The target is a DUF2185 domain-containing protein from Sphingobacterium.

Target sequence: MELINYFSDANEAVLTTSFVLNKTDQITRVYHHLEDGMWEFISDRAVEESDYKVISMEEILNTDEELLSLSDMERGFFAYRKEPNGTFEIKPSIL

Starting nanobody sequence: QVQLQESGGGLVQPGGSLRLSCAASGFLFRIQAYSWVRQAPGEGREWVSSIHKITGFKYYDDSVKGRFTIARDNVKNTLYLLMDSLKSDDTAVYYCTTRVPSDEPYLYEYVWGQGTQVTVSS

The two are predicted to dock like this:
């Protein structure tokens, strides 16, 4: 089963952090930004500028199968979960 | 607060070029991303291009790739959009906008300029 079948473009650039990539942190927030459609996959950790990374959608989806449930999340929303492997709750991201 | 002021719009012929500018002032440390968005009369807002403040990653709508270039001057705090090979369907009011954290946890808000008109007509 191809992970890319749940998202429009597996090569699409997305934002994350080095702590997510090195498995120190679990993904707890996922944004689909309103203005440009950029996806951001981050943890609750406060991070420095050098910690941000740009990678492919395919790469980040390979880190956590629960991310596939977010394929229909529209721009202007974010998903949040308290626990690793928990179900994401989807909310508007714009005040 | 953050304030944005666009300039550089005007009337050009098809195939022409323009450079739009967006001067940013205020609490600039709150800015997370800069974007150009355009709106033709009677239409919704259409995203054109963005640059992420931290990573510097630039990205473009498919309709403008290869023709438009986004750039930022950190010294002048100015965002640019260099538009080449302009077409009639590029006619729109062009806005710069920024995404900033809101006072509500995890939520964002947007700051918008007043826009600058670009008209491509023979």
């Amino acid at each position: 089963m191809e992970l890319i079948n749940y998202f429009s473009d597996a090569n699409e650039a997305v934002l994350t952090t080095s702590f997510v990539l090195n498995k120190t942190d679990q993904i707890t927030r996922v944004y689909h930004h309103l203005e440009d459609g950029m996806w951001e996959f981050i943890s609750d950790r406060a991070v420095e500028e050098s910690d941000y990374k740009v990678i492919s959608m395919e790469e980040i989806l390979n880190t956590d199968e629960e991310l596939l449930s977010l394929s229909d999340m529209e721009r202007g929303f974010f998903a949040y979960r308290k626990e690793p492997n928990g179900t994401f709750e989807i909310k508007p991201s714009i005040l | 607060q953050v304030q944005l002021q666009e300039s550089g719009g005007g009337l050009v012929q098809p195939g022409g070029s323009l450079r739009l500018s967006c001067a940013a002032s205020g609490f600039l440390f709150r800015i997370q991303a800069y974007s150009w968005v355009r709106q033709a009369p009677g239409e919704g807002r259409e995203w054109v291009s963005s640059i992420h403040k931290i990573t510097g990653f630039k990205y473009y709508d498919d309709s403008v790739k290869g023709r438009f270039t986004i750039a930022r001057d950190n010294v002048k705090n100015t965002l640019y959009l260099l538009m080449d090979s302009l077409k009639s369907d590029d006619t729109a009011v062009y806005y710069c906008t920024t995404r900033v954290p809101s006072d509500e946890p995890y939520l964002y808000e947007y700051v918008w300029g007043q826009g600058t008109q670009v008209t491509v007509s023979s």

All structures and effects on binding described here come from computation rather than from experiment.

What happens in the first round, when A33T puts a threonine into the binder's CDR1?

The change brings a predicted gain. Alanine only grazes the target's E35, and threonine just as lightly touches D36. Nearby, the binder's R99 moves its salt bridge from E35 to D36, its Q32 gains a hydrogen bond to target E40, and its W112 meets E35. The benefit may lie in this rearrangement, since threonine itself touches so little. A33T joins the parent sequence, the best design so far, on which each change is made.

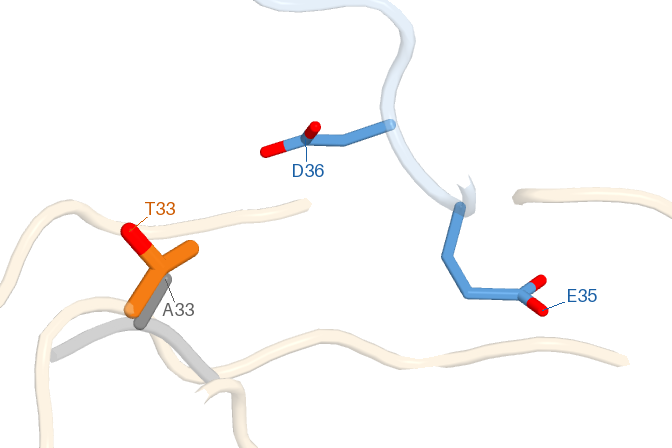
A33T is shown beside target E35 and D36, with the old side chain in gray, the new one in orange and target residues in blue. Throughout, dashed lines are the polar contacts of just the one model drawn; a bond that most other predictions lack is treated as absent in the text.

How does the binder fare with Y59M in CDR2?

It makes a predicted gain, and M59 is carried forward. Methionine keeps tyrosine's packing against target D36 and M38 but gives up the hydrogen bond to D36. The binder's S50 now bonds to that aspartate, which may compensate. Its R99 also returns to target E35, and the recent Q32 and W112 contacts disappear.

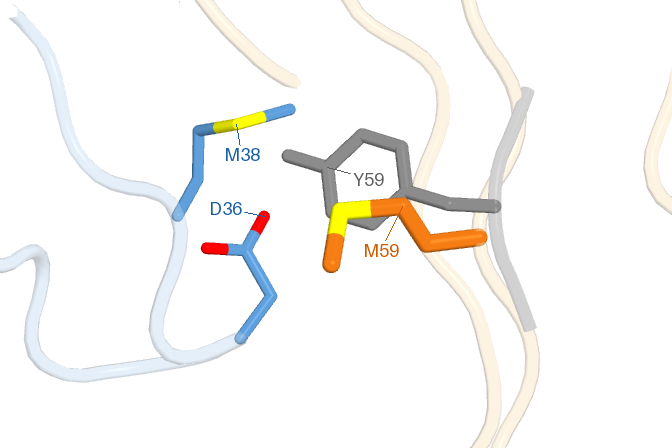
Y59M is shown with target D36 and M38.

Does H52M, also in CDR2, make a difference?

Predicted binding stays about level, so the parent sequence stands. Histidine rests against target L15 and Y52, whereas methionine meets E49 and Y52 in a shifted pose. The binder's S50 lets go of target D36 while its S35 and V37 take up contact there, so the exchanges may cancel out.

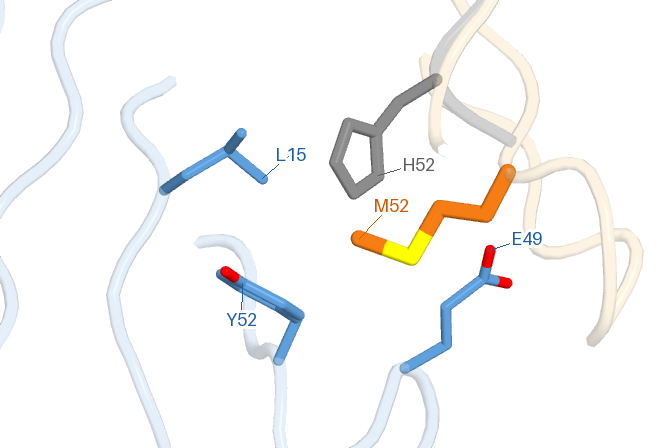
H52M is shown with target L15, E49 and Y52.

What does S102L do in the binder's CDR3?

It causes a predicted loss and is dropped. Both serine and leucine lie against target L95, so the larger side chain finds no new partner. The binder's E104 loses L95 and its I54 loses target Y52, although Q32 gains a hydrogen bond to that tyrosine. The added bulk may disturb the fit.

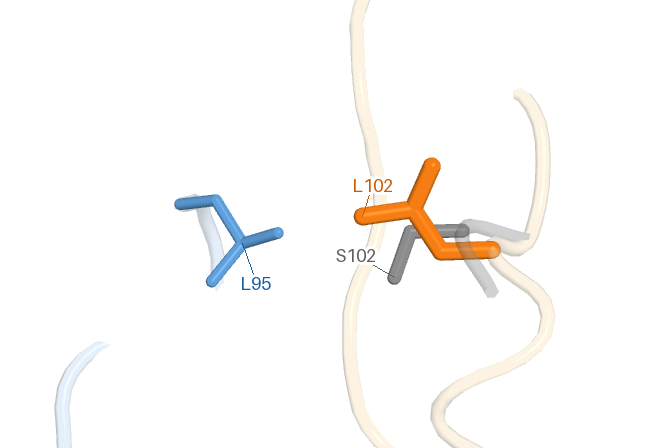
S102L is shown with target L95.

And if L107G removes a side chain farther along CDR3?

A predicted loss follows, and leucine stays. L107 nestles against target F78, S93 and L95, while glycine only brushes S93. The binder also loses the S102 contact and the Y108 backbone hydrogen bond with L95, suggesting that leucine helps hold the target's C-terminal tail against the loop.

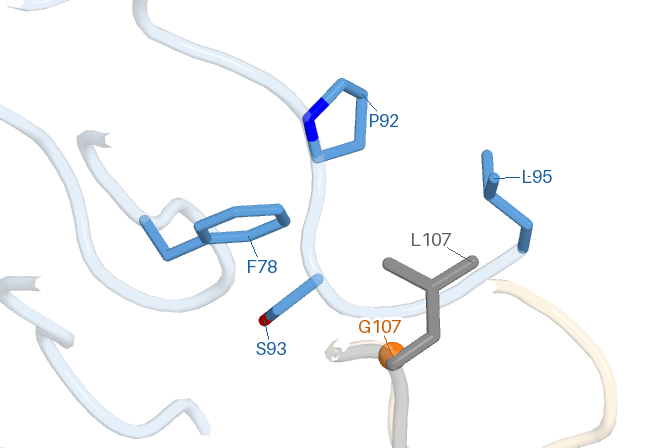
L107G is shown with target F78, P92, S93 and L95.

What comes of E104I, which trades a CDR3 acid for a hydrophobic residue?

The prediction hardly moves, and the parent sequence keeps E104. Isoleucine leans on target L95 as glutamate does, with no other contact altered. This contact apparently does not depend on charge.

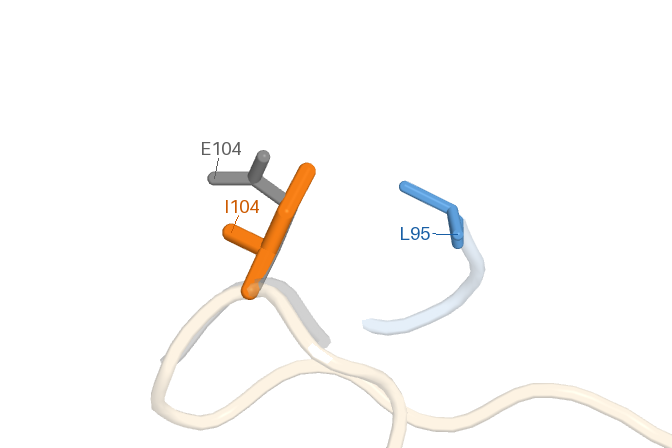
E104I is shown with target L95.

How does the interface respond to Y110R in CDR3?

The predicted loss is large, so Y110 remains. Tyrosine lies against target L34, E35 and I94 and hydrogen-bonds to E35, whereas arginine makes only glancing contact with all three. A positive charge might seem suited to E35, but it apparently cannot replace a ring that also covers two hydrophobic side chains.

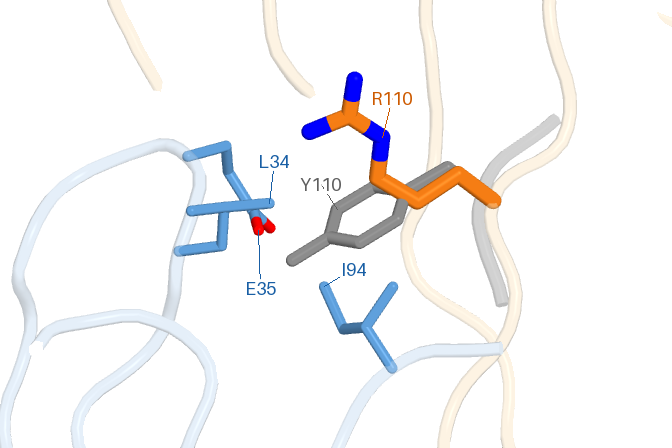
Y110R is shown with target L34, E35 and I94.

What is the effect of Y108H, which gives CDR3 a smaller ring?

This round ends in a large predicted loss, and the change is discarded. Tyrosine sits against target Y31 and H33 while its backbone hydrogen-bonds to the backbone of S93 and L95. Histidine retains only the Y31 contact. The larger ring probably positions the main chain for those bonds, and new contacts from the binder's Q32 and K53 do not make up the difference.

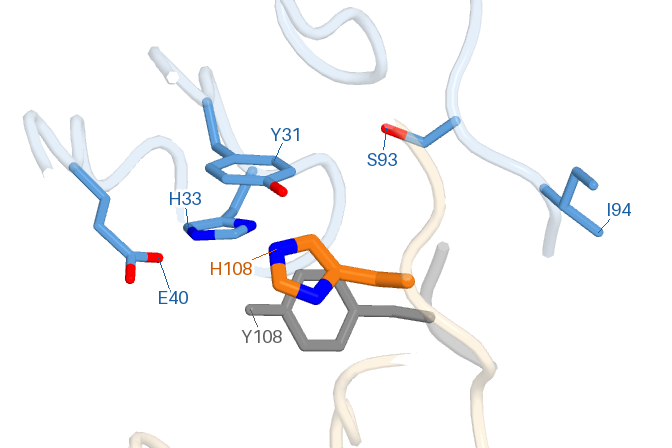
Y108H is shown with target Y31, H33, E40, S93 and I94.

Where does Y106G, in the same loop, leave the design?

It suffers a large predicted loss, and the parent sequence is unchanged. Glycine preserves the backbone hydrogen bond to target Y31 but has nothing to lay against R29, F78 and Y80. Tyrosine's value therefore seems to lie in its ring, a natural partner for aromatic and arginine side chains.

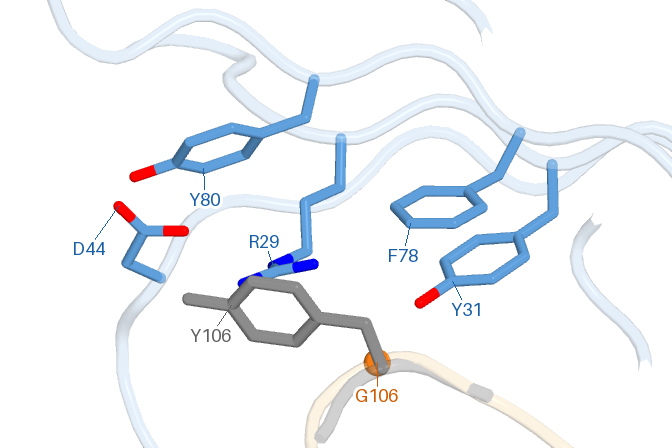
Y106G is shown with target R29, Y31, D44, F78 and Y80.

What happens when R99Y places an aromatic residue near the start of CDR3?

A large predicted loss keeps it out of the parent sequence. Arginine contacts target H33 and E35, with a hydrogen bond to the first and a salt bridge to the second. Tyrosine keeps only the packing on H33, and the binder's Y110 redirects its hydrogen bond to the backbone of E35. Other contacts shift too, but losing arginine's polar interactions is the likely cost.

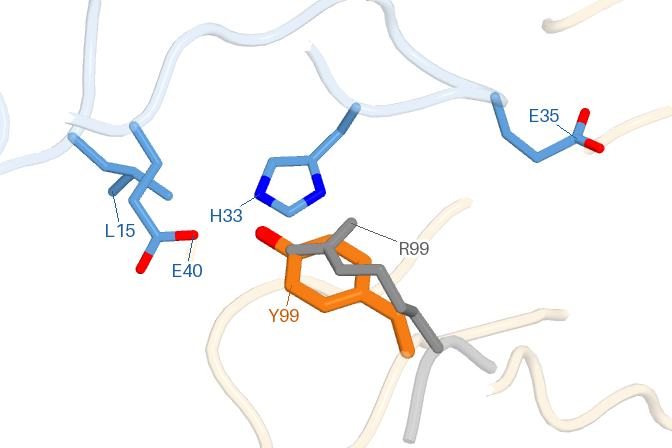
R99Y is shown with target L15, H33, E35 and E40.

How does a branched side chain do in CDR3, as Y106I?

The outcome is a large predicted loss, so tyrosine is retained. Isoleucine still reaches target R29 and F78 and keeps the backbone bond to Y31, but it misses Y80, and the binder's E104 parts from target L95. Together with the glycine result, this suggests that the site needs the reach and flat face of a ring.

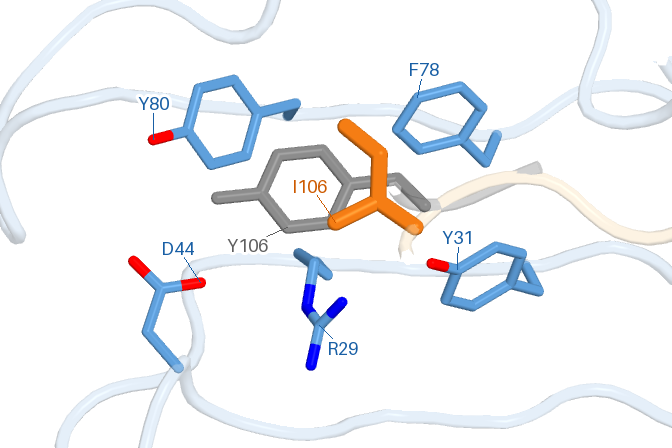
Y106I is shown with target R29, Y31, D44, F78 and Y80.

What follows from shortening a CDR2 side chain with I54A?

The result is a predicted gain, and A54 enters the parent sequence. Isoleucine contacts only target Y52, while alanine fits against both E49 and Y52. The binder's neighbouring K53 also forms a salt bridge with E49, so the smaller residue may let the loop settle closer to that acid.

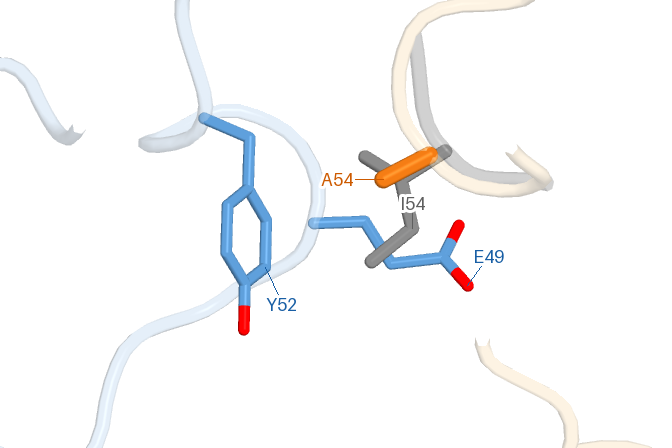
I54A is shown with target E49 and Y52.

What about enlarging one in CDR2 with S50Y?

That gives a predicted loss, and serine stays. Tyrosine touches target D36 and M38 but lacks serine's hydrogen bond to D36. Although some contacts form elsewhere, the binder's M59 loses D36 and its K53 loses the salt bridge to target E49. The ring may be too bulky for this spot.

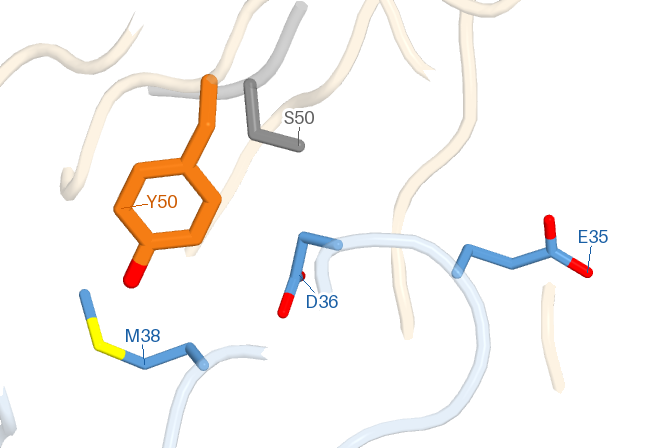
S50Y is shown with target E35, D36 and M38.

Does E104Y in CDR3 alter the picture?

There is no clear predicted gain or loss, and the change is not kept. Tyrosine rests on target L95, just as glutamate and isoleucine do. With three such different residues performing alike, the position appears tolerant.

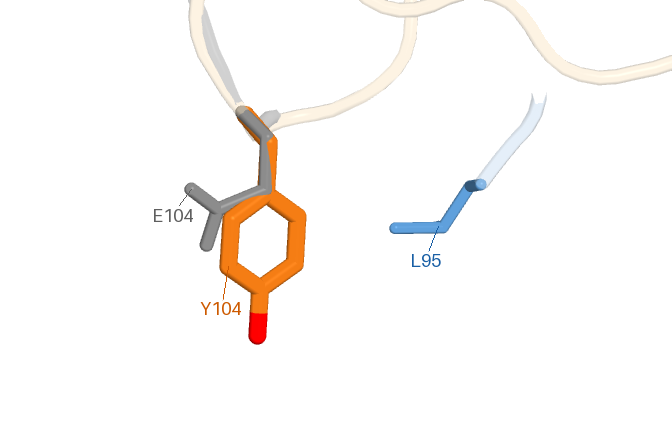
E104Y is shown with target L95.

How does CDR3 take the negative charge introduced by L107E?

The design shows a large predicted loss and is set aside. Glutamate keeps leucine's contact with target F78 but exchanges S93 and L95 for I94. The binder's S102 and E104 lose L95 too, and its Y108 loses the backbone bond to S93. Despite new polar contacts elsewhere, a charge seems poorly suited to this largely hydrophobic patch.

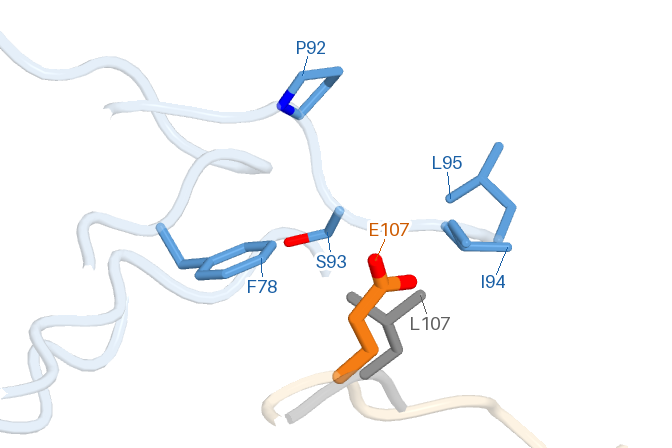
L107E is shown with target F78, P92, S93, I94 and L95.

What if M59Y restores the original tyrosine in CDR2?

Predicted binding is essentially unchanged, so M59 stays. Both residues touch target D36 and M38, and tyrosine regains its hydrogen bond to D36 as the binder's S50 loses its own. The contacts do not explain why methionine's earlier advantage is absent, though the parent sequence now differs by I54A.

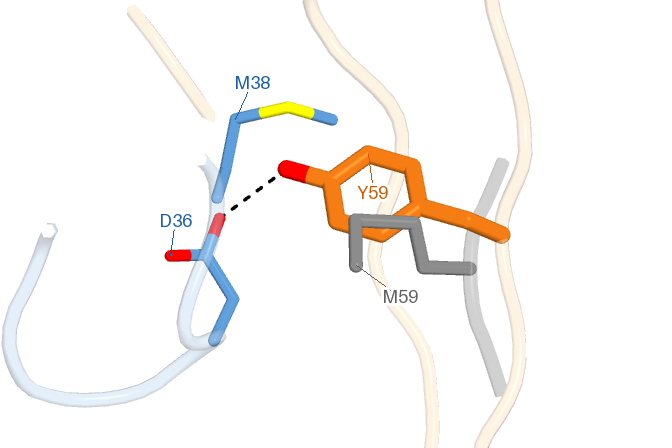
M59Y is shown with target D36 and M38.

How does R99H in CDR3 compare with the parent sequence?

It registers a predicted loss and is not adopted. Histidine stays against target H33 but lacks arginine's hydrogen bond to it and all of its contact with E35. As with tyrosine, a mostly uncharged ring seems unable to do the work of a long, positive side chain.

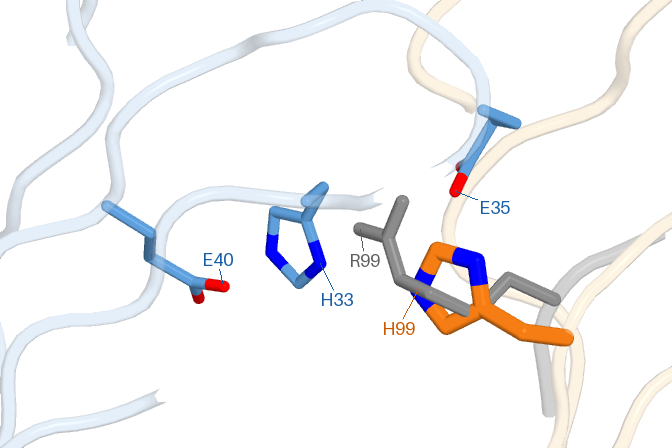
R99H is shown with target H33, E35 and E40.

What results from H52D, which brings an acid into CDR2?

A large predicted loss results, and histidine is kept. The packing against target L15 and Y52 vanishes, and aspartate finds no lasting partner. The pose shifts, costing the binder's M59 its contact with target D36 and Y110 its hydrogen bond to target E35. Since methionine is tolerated here, aspartate's shortness or its charge near an acidic surface may be responsible.

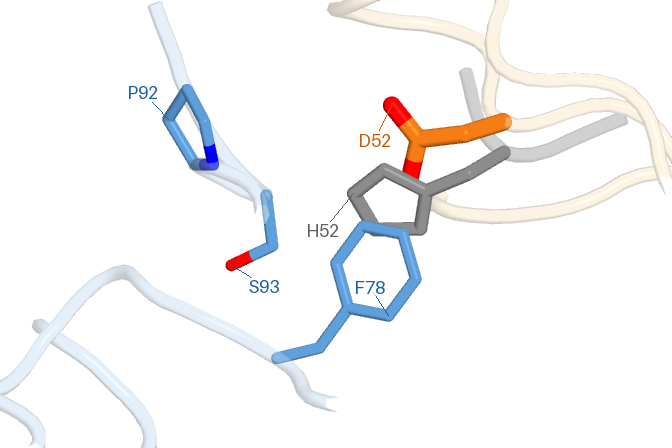
H52D is shown with target F78, P92 and S93, with the old binder laid onto the new pose.

Does it matter when F57Y adds a hydroxyl in CDR2?

The round is a predicted tie, leaving F57 in place. Either ring lies against target A13, M38 and V54, and the hydroxyl gains no hydrogen bond, so the ring itself probably does the work.

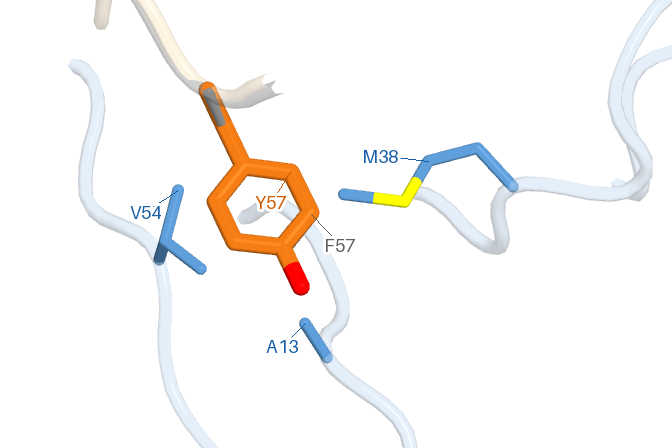
F57Y is shown with target A13, M38 and V54.

The best design overall combines A33T, I54A and Y59M. It shows a large predicted gain over the starting nanobody, and its interface is modelled with confidence.

Final sequence: QVQLQESGGGLVQPGGSLRLSCAASGFLFRIQTYSWVRQAPGEGREWVSSIHKATGFKMYDDSVKGRFTIARDNVKNTLYLLMDSLKSDDTAVYYCTTRVPSDEPYLYEYVWGQGTQVTVSS

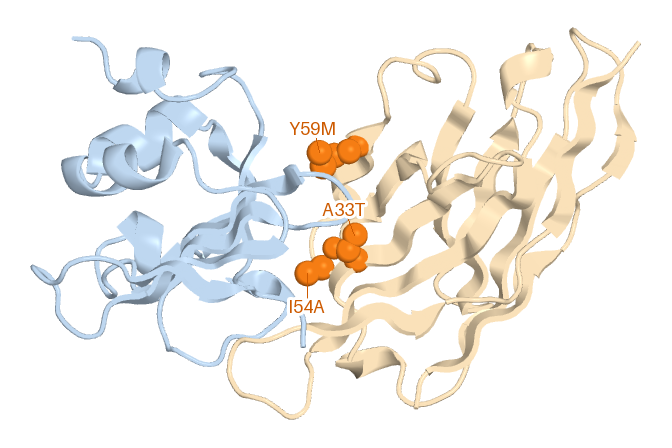
The whole final complex is shown with the target in pale blue, the binder in pale orange and the side chains that differ from the start as orange spheres.

The predictions favor a binder whose CDR3 keeps three tyrosines: Y106 against target R29, F78 and Y80, Y108 against target Y31 and H33 with its backbone paired to the tail, and Y110 across target L34, E35 and I94. They also favor hydrophobic L107 beside target F78 and L95, and the long, positive R99 reaching target H33 and E35. Every replacement tried at these five positions brings a predicted loss.

In CDR2, the models prefer small residues at 50 and 54, where serine can bond to target D36 and alanine may help K53 reach target E49. Binder position 52 accepts histidine or methionine, 57 accepts phenylalanine or tyrosine, and methionine does at least as well as tyrosine at 59. Threonine is preferred to alanine at 33 in CDR1, while 104 in CDR3 is permissive. The predictions argue against extra bulk at binder positions 50 and 102, acids at 52 and 107, and giving up the CDR3 tyrosines, leucine 107 or arginine 99.